# Designing an antibody Fv against an Immunity 22 family protein

Our target is an Immunity 22 family protein: MENRVHLWIGSNFSSEEEYTYYFELDYSEEDGIDSPNYRVCGFCKDLGIVWYDEDFIGVIPRFDNNVTLDEILVDAAVDESEISFIKAKCEELGIKSANAIFWYQDPELVIKNSDNQTYNNLHYVGEYNGD

Our starting Fv, numbered sequentially along each chain: VH: EVQLQQSGPELVQPGASVKISCKTSGYIEALPSMHWVKQSHGKSLEWIGGINPNSDVTSYKQSFKDKATLTVDKSSSTAYMELNSLTSEDSAVYYCATLGLEYWGQGTLVTVSA VL: DILLTQSPAILSVSPGERVSFSCRASQSVERSVHWFQQRINGSPRLLIEYATILTSGIPSRFSGSGSGTDFTLTINSVESEDIADYYCQQTKGSTITFGSGTKLEIK

Here is the predicted structure of the unmutated complex.
């Protein structure tokens, strides 16, 4: 089966600490996710889940400034045949340039998204075949 | 948009127990946790403990482990805190709160007669 | 327990002024500091989580900064509705603790 990835693209110029904290899972609780003190990270909160698999997320360093869609997509874990579809979706969302991108491979994840919802200030651009 | 409705004020004698309720507007199972906080008159906030309504796992501040008992009734979507062996030092407003303490109940005044 | 020291105990400012609230932790709490507003007779209201993240529905005049042991809540231009007590909270330790609070008064 072809792998499928969920993709987010946008602009986020917060500090590196703030940007990466959004994804940080809480391993500190003895009872894990069962503990009332377990911290649900920002990514999980936006997805409506309590835990994601760190082995299947791609979070690459942001650019200092917005770059073209071709530049932002260079290292994305999507099949090359998907690039034109991704760019078309970005145009539909009004995304002409971006400095940030991440993806998550979970074929069972269903994203209940509106065009106004953001994920760490990025927009969900869809699910695509991975490379 | 969680609403938390607490039970009304309590006037109790030293040595008694009290059970405070916190009813959620939706299913309590949808919440990751329920926490309880004490505020004595004119003083700061003090965390008592928390409970995960799905696992029933509790965590208590050490000073409250023998004082407070946290429970959840899923069928009524209500969290409870029982305080035992009350003294005048337990006179305070008690809050329930959830979702990283973003949503708070209105508070329950407990007065232990001197 | 991790102690949170807030200073000063009382701030008295005029409308439109910039004000800053200080919170110092007895040991590093990394970014796990949160700020609350409590108006008279009200429940606490979450303003800032994880040192810098503005809670949904909180006016943009509120901001937070800091990491480690020193944290600051700032109101860029104080309004009369901001009369309240302000508390910092840490969640890094095994127990949750709050600071003693700072009262904001508006002249």
């Amino acid at each position: 089966m072809e792998n499928r990835v969920h993709l987010w693209i946008g602009s986020n110029f917060s500090s590196e600490e703030e940007y990466t904290y959004y994804f940080e899972l809480d391993y500190s609780e003895e009872d894990g996710i069962d503990s009332p003190n377990y911290r649900v990270c920002g990514f999980c909160k936006d997805l409506g889940i309590v835990w994601y698999d760190e082995d299947f997320i791609g979070v690459i360093p942001r650019f200092d400034n917005n770059v073209t869609l071709d530049e932002i997509l260079v290292d994305a874990a999507v099949d090359e045949s998907e690039i034109s579809f991704i760019k078309a979706k970005c145009e539909e969302l009004g995304i002409k340039s971006a400095n940030a991108i991440f993806w998550y491979q979970d074929p069972e994840l269903v994203i209940k998204n509106s065009d106004n919802q953001t994920y760490n200030n990025l927009h969900y651009v869809g699910e695509y075949n991975g490379d | 948009e969680v609403q938390l409705q607490q039970s009304g004020p309590e006037l109790v004698q030293p040595g008694a127990s009290v059970k405070i309720s916190c009813k959620t507007s939706g299913y309590i199972e949808a919440l990751p946790s329920m926490h309880w906080v004490k505020q004595s008159h004119g003083k700061s906030l003090e965390w008592i403990g928390g409970i995960n309504p799905n696992s029933d796992v509790t965590s208590y501040k050490q000073s409250f482990k023998d004082k407070a008992t946290l429970t959840v009734d899923k069928s009524s979507s209500t969290a409870y805190m029982e305080l035992n062996s009350l003294t005048s030092e337990d006179s305070a407003v008690y809050y329930c709160a959830t979702l990283g303490l973003e949503y708070w109940g209105q508070g329950t005044l407990v007065t232990v007669s001197a | 327990d991790i102690l949170l020291t807030q200073s000063p105990a009382i701030l008295s400012v005029s409308p439109g002024e910039r004000v800053s609230f200080s919170c110092r932790a007895s040991q590093s709490v990394e970014r796990s500091v949160h700020w609350f507003q409590q108006r008279i007779n009200g429940s606490p209201r979450l303003l800032i989580e994880y040192a810098t993240i503005l809670t949904s529905g909180i006016p943009s005049r509120f901001s937070g900064s800091g990491s480690g042991t020193d944290f600051t809540l700032t109101i860029n231009s104080v309004e009369s509705e901001d009369i309240a007590d302000y508390y910092c909270q840490q969640t890094k330790g095994s127990t949750i603790t709050f600071g003693s609070g700072t009262k904001l008064e508006i002249k």

Every structure and binding outcome here comes from computation rather than experiment.

## VH S33F/H35M and VL S32W

In our first candidate, both VH positions start out against target P36, with H35 hydrogen-bonding to its backbone, while VL S32 only grazes target Y21. The resulting complex is predicted to be about as tight as the original, so we keep the parent sequence.

The pose shifts, and F33 spreads over target D34, S35 and P36. M35 cannot keep the hydrogen bond, and W32 finds no lasting partner. Added packing may be offsetting lost polar contacts.

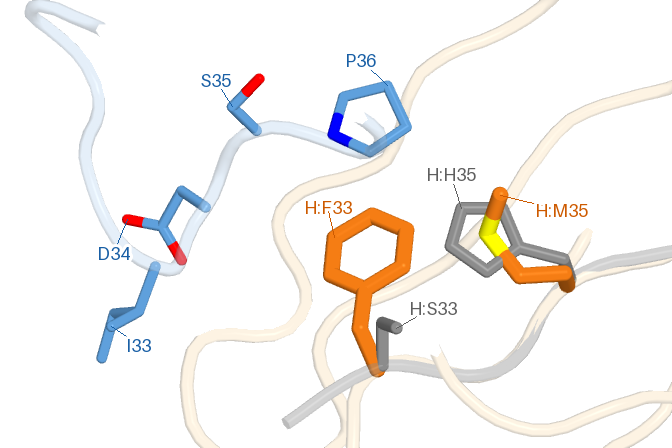
VH S33F/H35M beside target I33 to P36, with the old binder laid onto the new pose, old side chains gray, new ones orange and target residues blue. Here and below, any dashes link polar atoms that lie close in one sampled model; some don't hold up in repeat predictions, and the text doesn't count them.

## VH V57P/S59N

Now look at CDR-H2, where V57 rests against target D31, D34 and P36, and S59 touches P36 and hydrogen-bonds to target N37. This variant shows reduced predicted binding, and we drop it.

It has no reliable pose to inspect. Proline may distort the loop, but we cannot separate the two mutations.

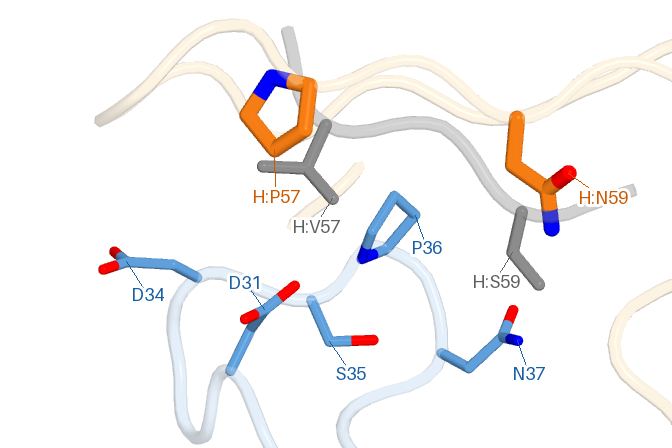
VH V57P/S59N with target D31 and D34 to N37.

## VH S55D

S55 lies against target D34 and hydrogen-bonds to its backbone. For S55D, we'd expect binding to be much weaker than the parent sequence's, so serine stays.

The pose is uncertain, but the chemistry is suggestive: aspartate cannot donate that hydrogen bond, and it brings negative charge to an acidic loop.

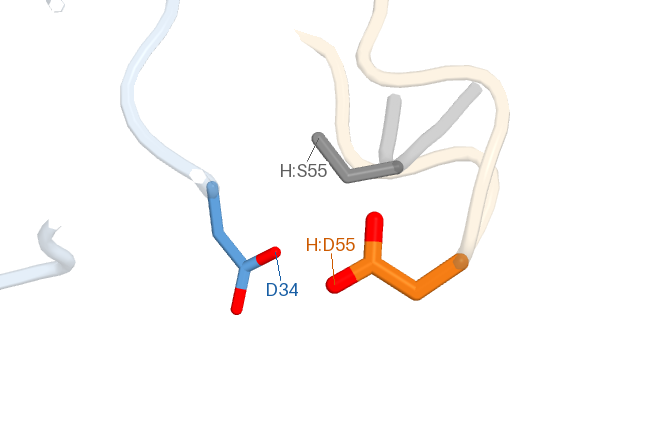
VH S55D with target D34.

## VH E29G/A30S/P53V

None of these residues has a steady contact with the target. Applied together, the mutations favor predicted binding, and this candidate becomes our parent sequence.

G29 and S30 merely brush target G48, and V53 stays out of contact. Nearby, though, VH I28 now meets target L47 and G48, and VH N52 bonds to the backbone of target S35, although VH S59 loses its bond to target N37. Perhaps the loops settle differently, but no single mutation can take the credit.

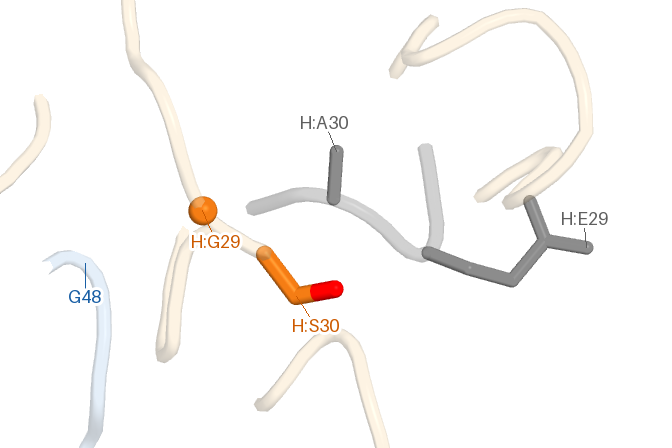
VH E29G/A30S with target G48.

## VH I28H/E102S

I28 covers target L47 and G48, while E102, in CDR-H3, forms a salt bridge with target K45. Relative to the parent sequence, this pair seems to disfavor complex formation in the model, and we leave it behind.

H28 hardly reaches its neighbors, and S102 offers K45 a hydrogen bond without the opposite charge. Either loss could matter.

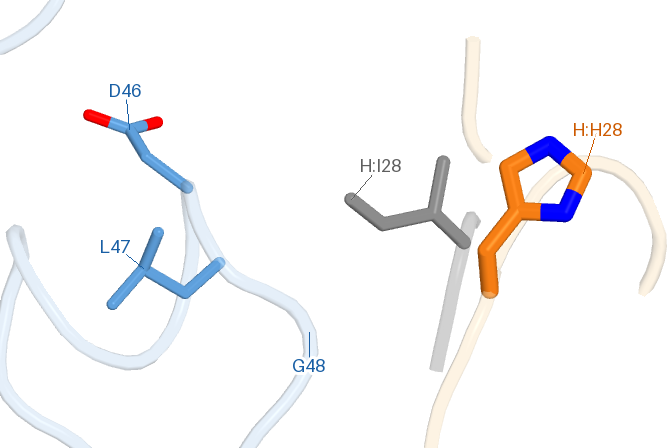
VH I28H with target D46, L47 and G48.

## VH G29A and VL R31K/E49K

VH G29 sits at the fringe of target G48. VL R31 forms a salt bridge with target E17, and framework residue VL E49 skims target Y21. This complex is predicted to be far less tight, so the parent sequence stands.

Without a trustworthy pose, we can only speculate. Lysine keeps the charge at VL 31 but has less reach than arginine, while E49K reverses a charge near target R39.

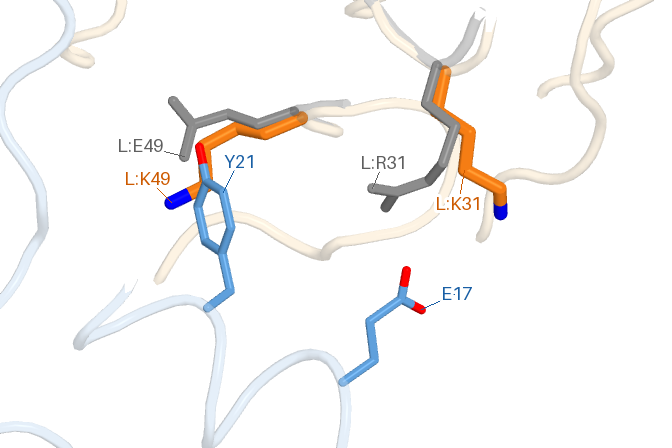
VL R31K/E49K with target E17 and Y21, the variant laid onto the earlier design's pose.

## VH V57K and VL S32K

At this point VH V57 touches target P36, and VL S32 has no consistent partner. The double variant shows improved predicted binding, and we carry both mutations forward.

K57 lies along target D31 and D34 and forms a salt bridge with D31, a plausible benefit of positive charge beside this acidic loop. K32 just grazes target S28. Elsewhere, VL E49 now hydrogen-bonds to target Y21.

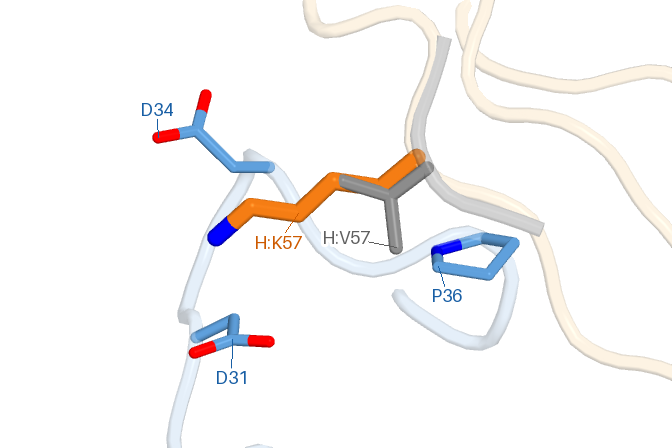
VH V57K with target D31, D34 and P36.

## VL K32G

What happens if we remove that lysine side chain, with its faint contact to target S28? We'd expect binding roughly on par with the parent sequence's, and K32 stays.

Glycine makes no steady contact, at little apparent cost. That points to VH V57K as the source of the previous gain.

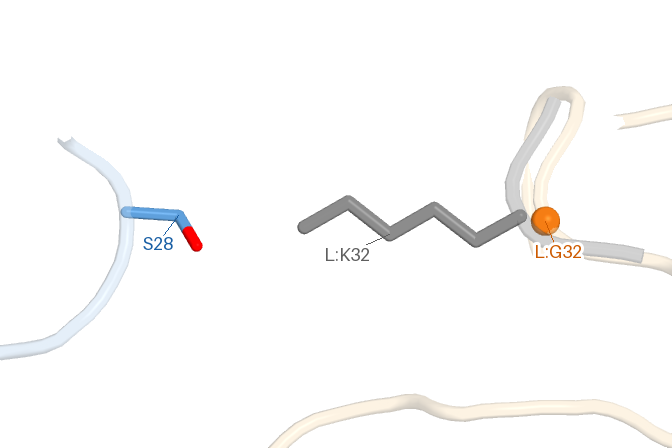
VL K32G with target S28.

## VH H35S and VL S94T

VH H35 hydrogen-bonds to the backbone of target P36, and VL S94 lightly touches target N37. Applied to the parent sequence, these mutations strongly disfavor predicted binding, and we discard them.

T94 behaves much as serine did, but S35 loses the target, and VH L99 moves from target K45 toward N37, Y38 and R39. Since methionine was tolerated at VH 35 in a different combination, filling the space may matter as well as bonding.

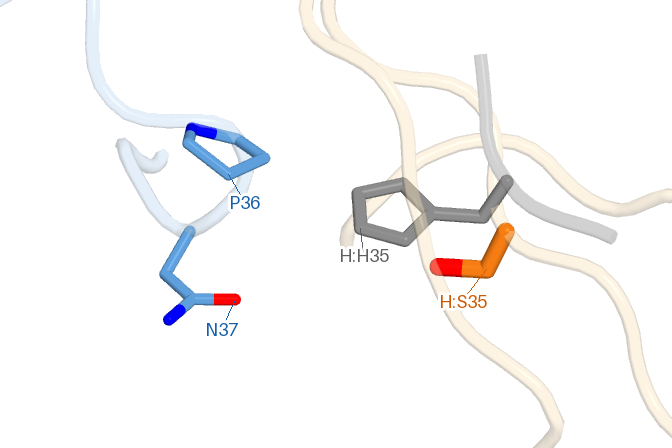
VH H35S with target P36 and N37.

## VH S33F and VL E49D/I53K

VH S33 now both touches target P36 and bonds to its backbone. VL E49 bonds to target Y21, and VL I53 lies across target E17, E18 and Y21. In the model, this combination seems to disfavor complex formation heavily, so the parent sequence holds.

The pose shifts. F33 covers target D34 to P36 without the hydrogen bond, and VH N52 loses backbone bonds to that loop. The shorter D49 scarcely reaches Y21, and K53 gains a salt bridge with E17 but leaves E18. S33F appeared in a neutral candidate earlier, so we cannot simply blame it.

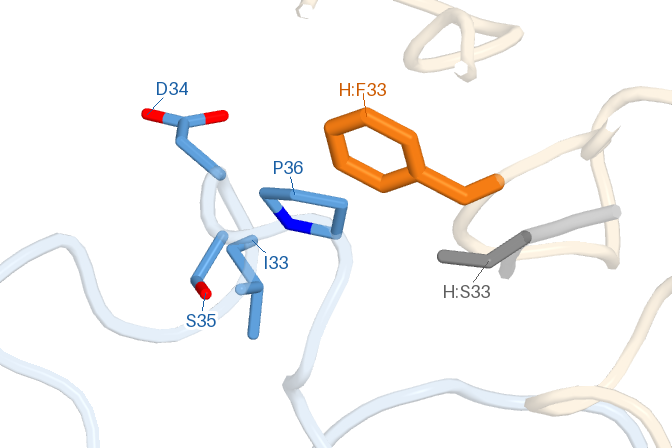
VH S33F with target I33 to P36.

## VH S33Y

Here we change only S33, with its bond to the target P36 backbone. The complex is predicted to be less tight, and we keep serine.

Y33 leans on target S35 and P36, but the bond is gone, as are those from VH N52 to the backbones of target I33 and D34. New contacts elsewhere apparently fail to compensate. As with phenylalanine, a large ring seems to trade hydrogen bonds for packing.

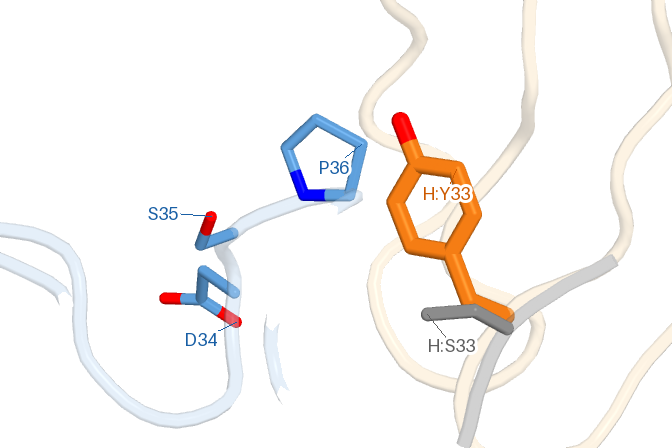
VH S33Y with target D34, S35 and P36.

## VH L99T

L99 rests against target K45 and bonds to it through its own backbone. The L99T variant shows reduced predicted binding and goes no further.

T99 only skims target Y38, R39 and V40, and VH Y27 also loses its packing against K45. Leucine's longer, nonpolar side chain probably helps hold that lysine in place.

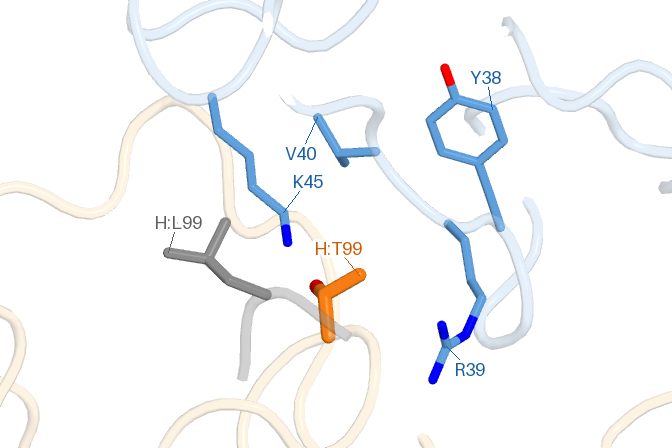
VH L99T with target Y38, R39, V40 and K45.

## VH G29L and VL R31L/I53Y

Recall that VH G29 borders target G48, VL R31 pairs with target E17, and VL I53 spans target E17, E18 and Y21. For this candidate we'd expect far weaker binding, so the parent sequence is unchanged.

L29 actually gains contacts with target G48 and I49. But L31 loses the salt bridge, Y53 keeps only E18 and Y21, and VL T52 loses its hydrogen bond to E17. Abandoning E17 is a plausible cause, though the mutations are not tested separately.

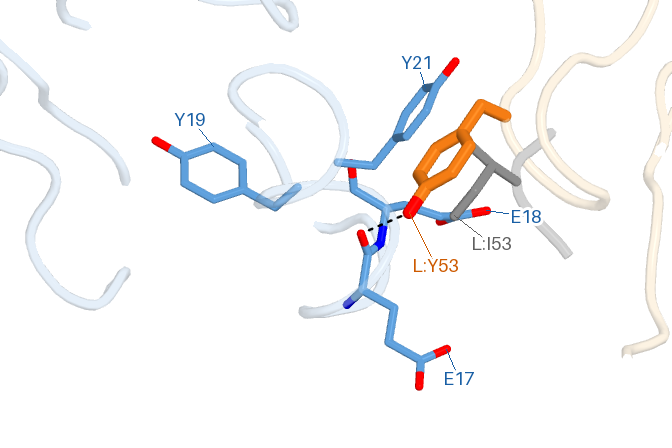
VL I53Y with target E17, E18, Y19 and Y21.

## VH I51P and VL E49V

VH I51 has only marginal contact with target P36, while VL E49 touches and hydrogen-bonds to target Y21. Together these mutations strongly disfavor predicted binding, and we set them aside.

V49 still meets Y21 but cannot hydrogen-bond to it, and P51 remains peripheral. The pose shifts, and VH S33 loses its bond to P36. Proline may be disturbing the base of CDR-H2, though either mutation could be responsible.

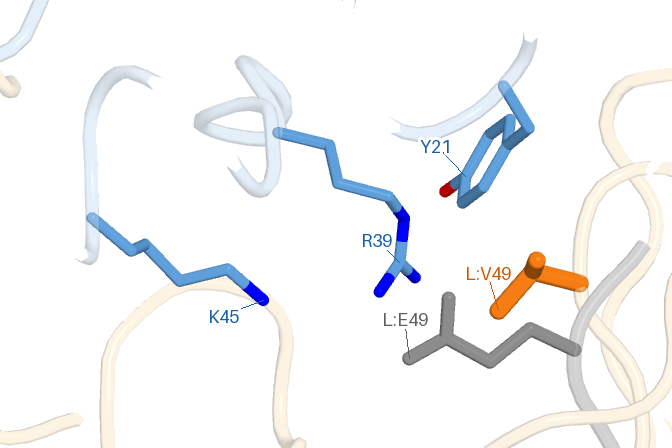
VL E49V with target Y21, R39 and K45.

## VH G100N

G100, in CDR-H3, makes no steady contact with the target. Relative to the parent sequence, G100N seems to favor complex formation in the model, and we adopt it.

N100 lies against target R39 and hydrogen-bonds to the backbone of target V40. R39 also gives up VL Y50 for contact with VL H34 and a salt bridge with VL E49. Asparagine appears to fill an unused polar space.

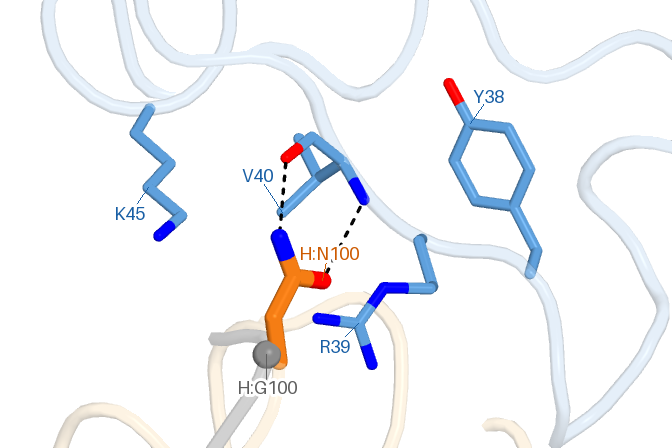
VH G100N with target Y38, R39, V40 and K45.

## What this target wants

Our best design carries VH E29G/A30S/P53V/V57K/G100N and VL S32K. It has a confidently modelled interface and is predicted to bind far better than the starting Fv.

Its sequence is: VH: EVQLQQSGPELVQPGASVKISCKTSGYIGSLPSMHWVKQSHGKSLEWIGGINVNSDKTSYKQSFKDKATLTVDKSSSTAYMELNSLTSEDSAVYYCATLNLEYWGQGTLVTVSA VL: DILLTQSPAILSVSPGERVSFSCRASQSVERKVHWFQQRINGSPRLLIEYATILTSGIPSRFSGSGSGTDFTLTINSVESEDIADYYCQQTKGSTITFGSGTKLEIK

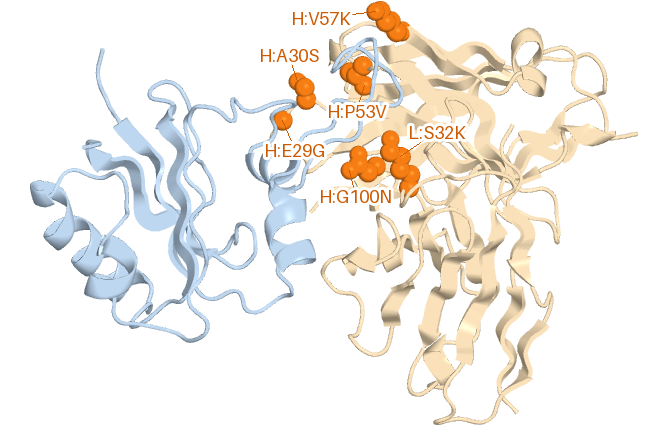
The whole final complex, with the target pale blue, the binder pale orange and side chains that differ from the start as orange spheres.

So what do the predictions favor? Along the target loop from D31 to P36, they favor side chains that can hydrogen-bond to its backbone, namely VH S33, H35, N52 and S55, with a positive charge at VH 57 facing D31.

Around target R39, V40 and K45, they favor a polar amide at VH 100, leucine at VH 99 and an acid at VH 102, with VH Y27 alongside K45. On the target helix bearing E17 and Y21, they favor keeping the long, basic VL R31, the nonpolar I53, and E49, which reaches both Y21 and R39, although that evidence comes from combined mutations. VL 32 appears tolerant.

The predictions argue against an acid at VH 55, tyrosine at VH 33 and threonine at VH 99 and, less certainly, against new prolines in CDR-H2. Above all, they favor adding well-matched polar contacts while preserving the backbone hydrogen bonds already there.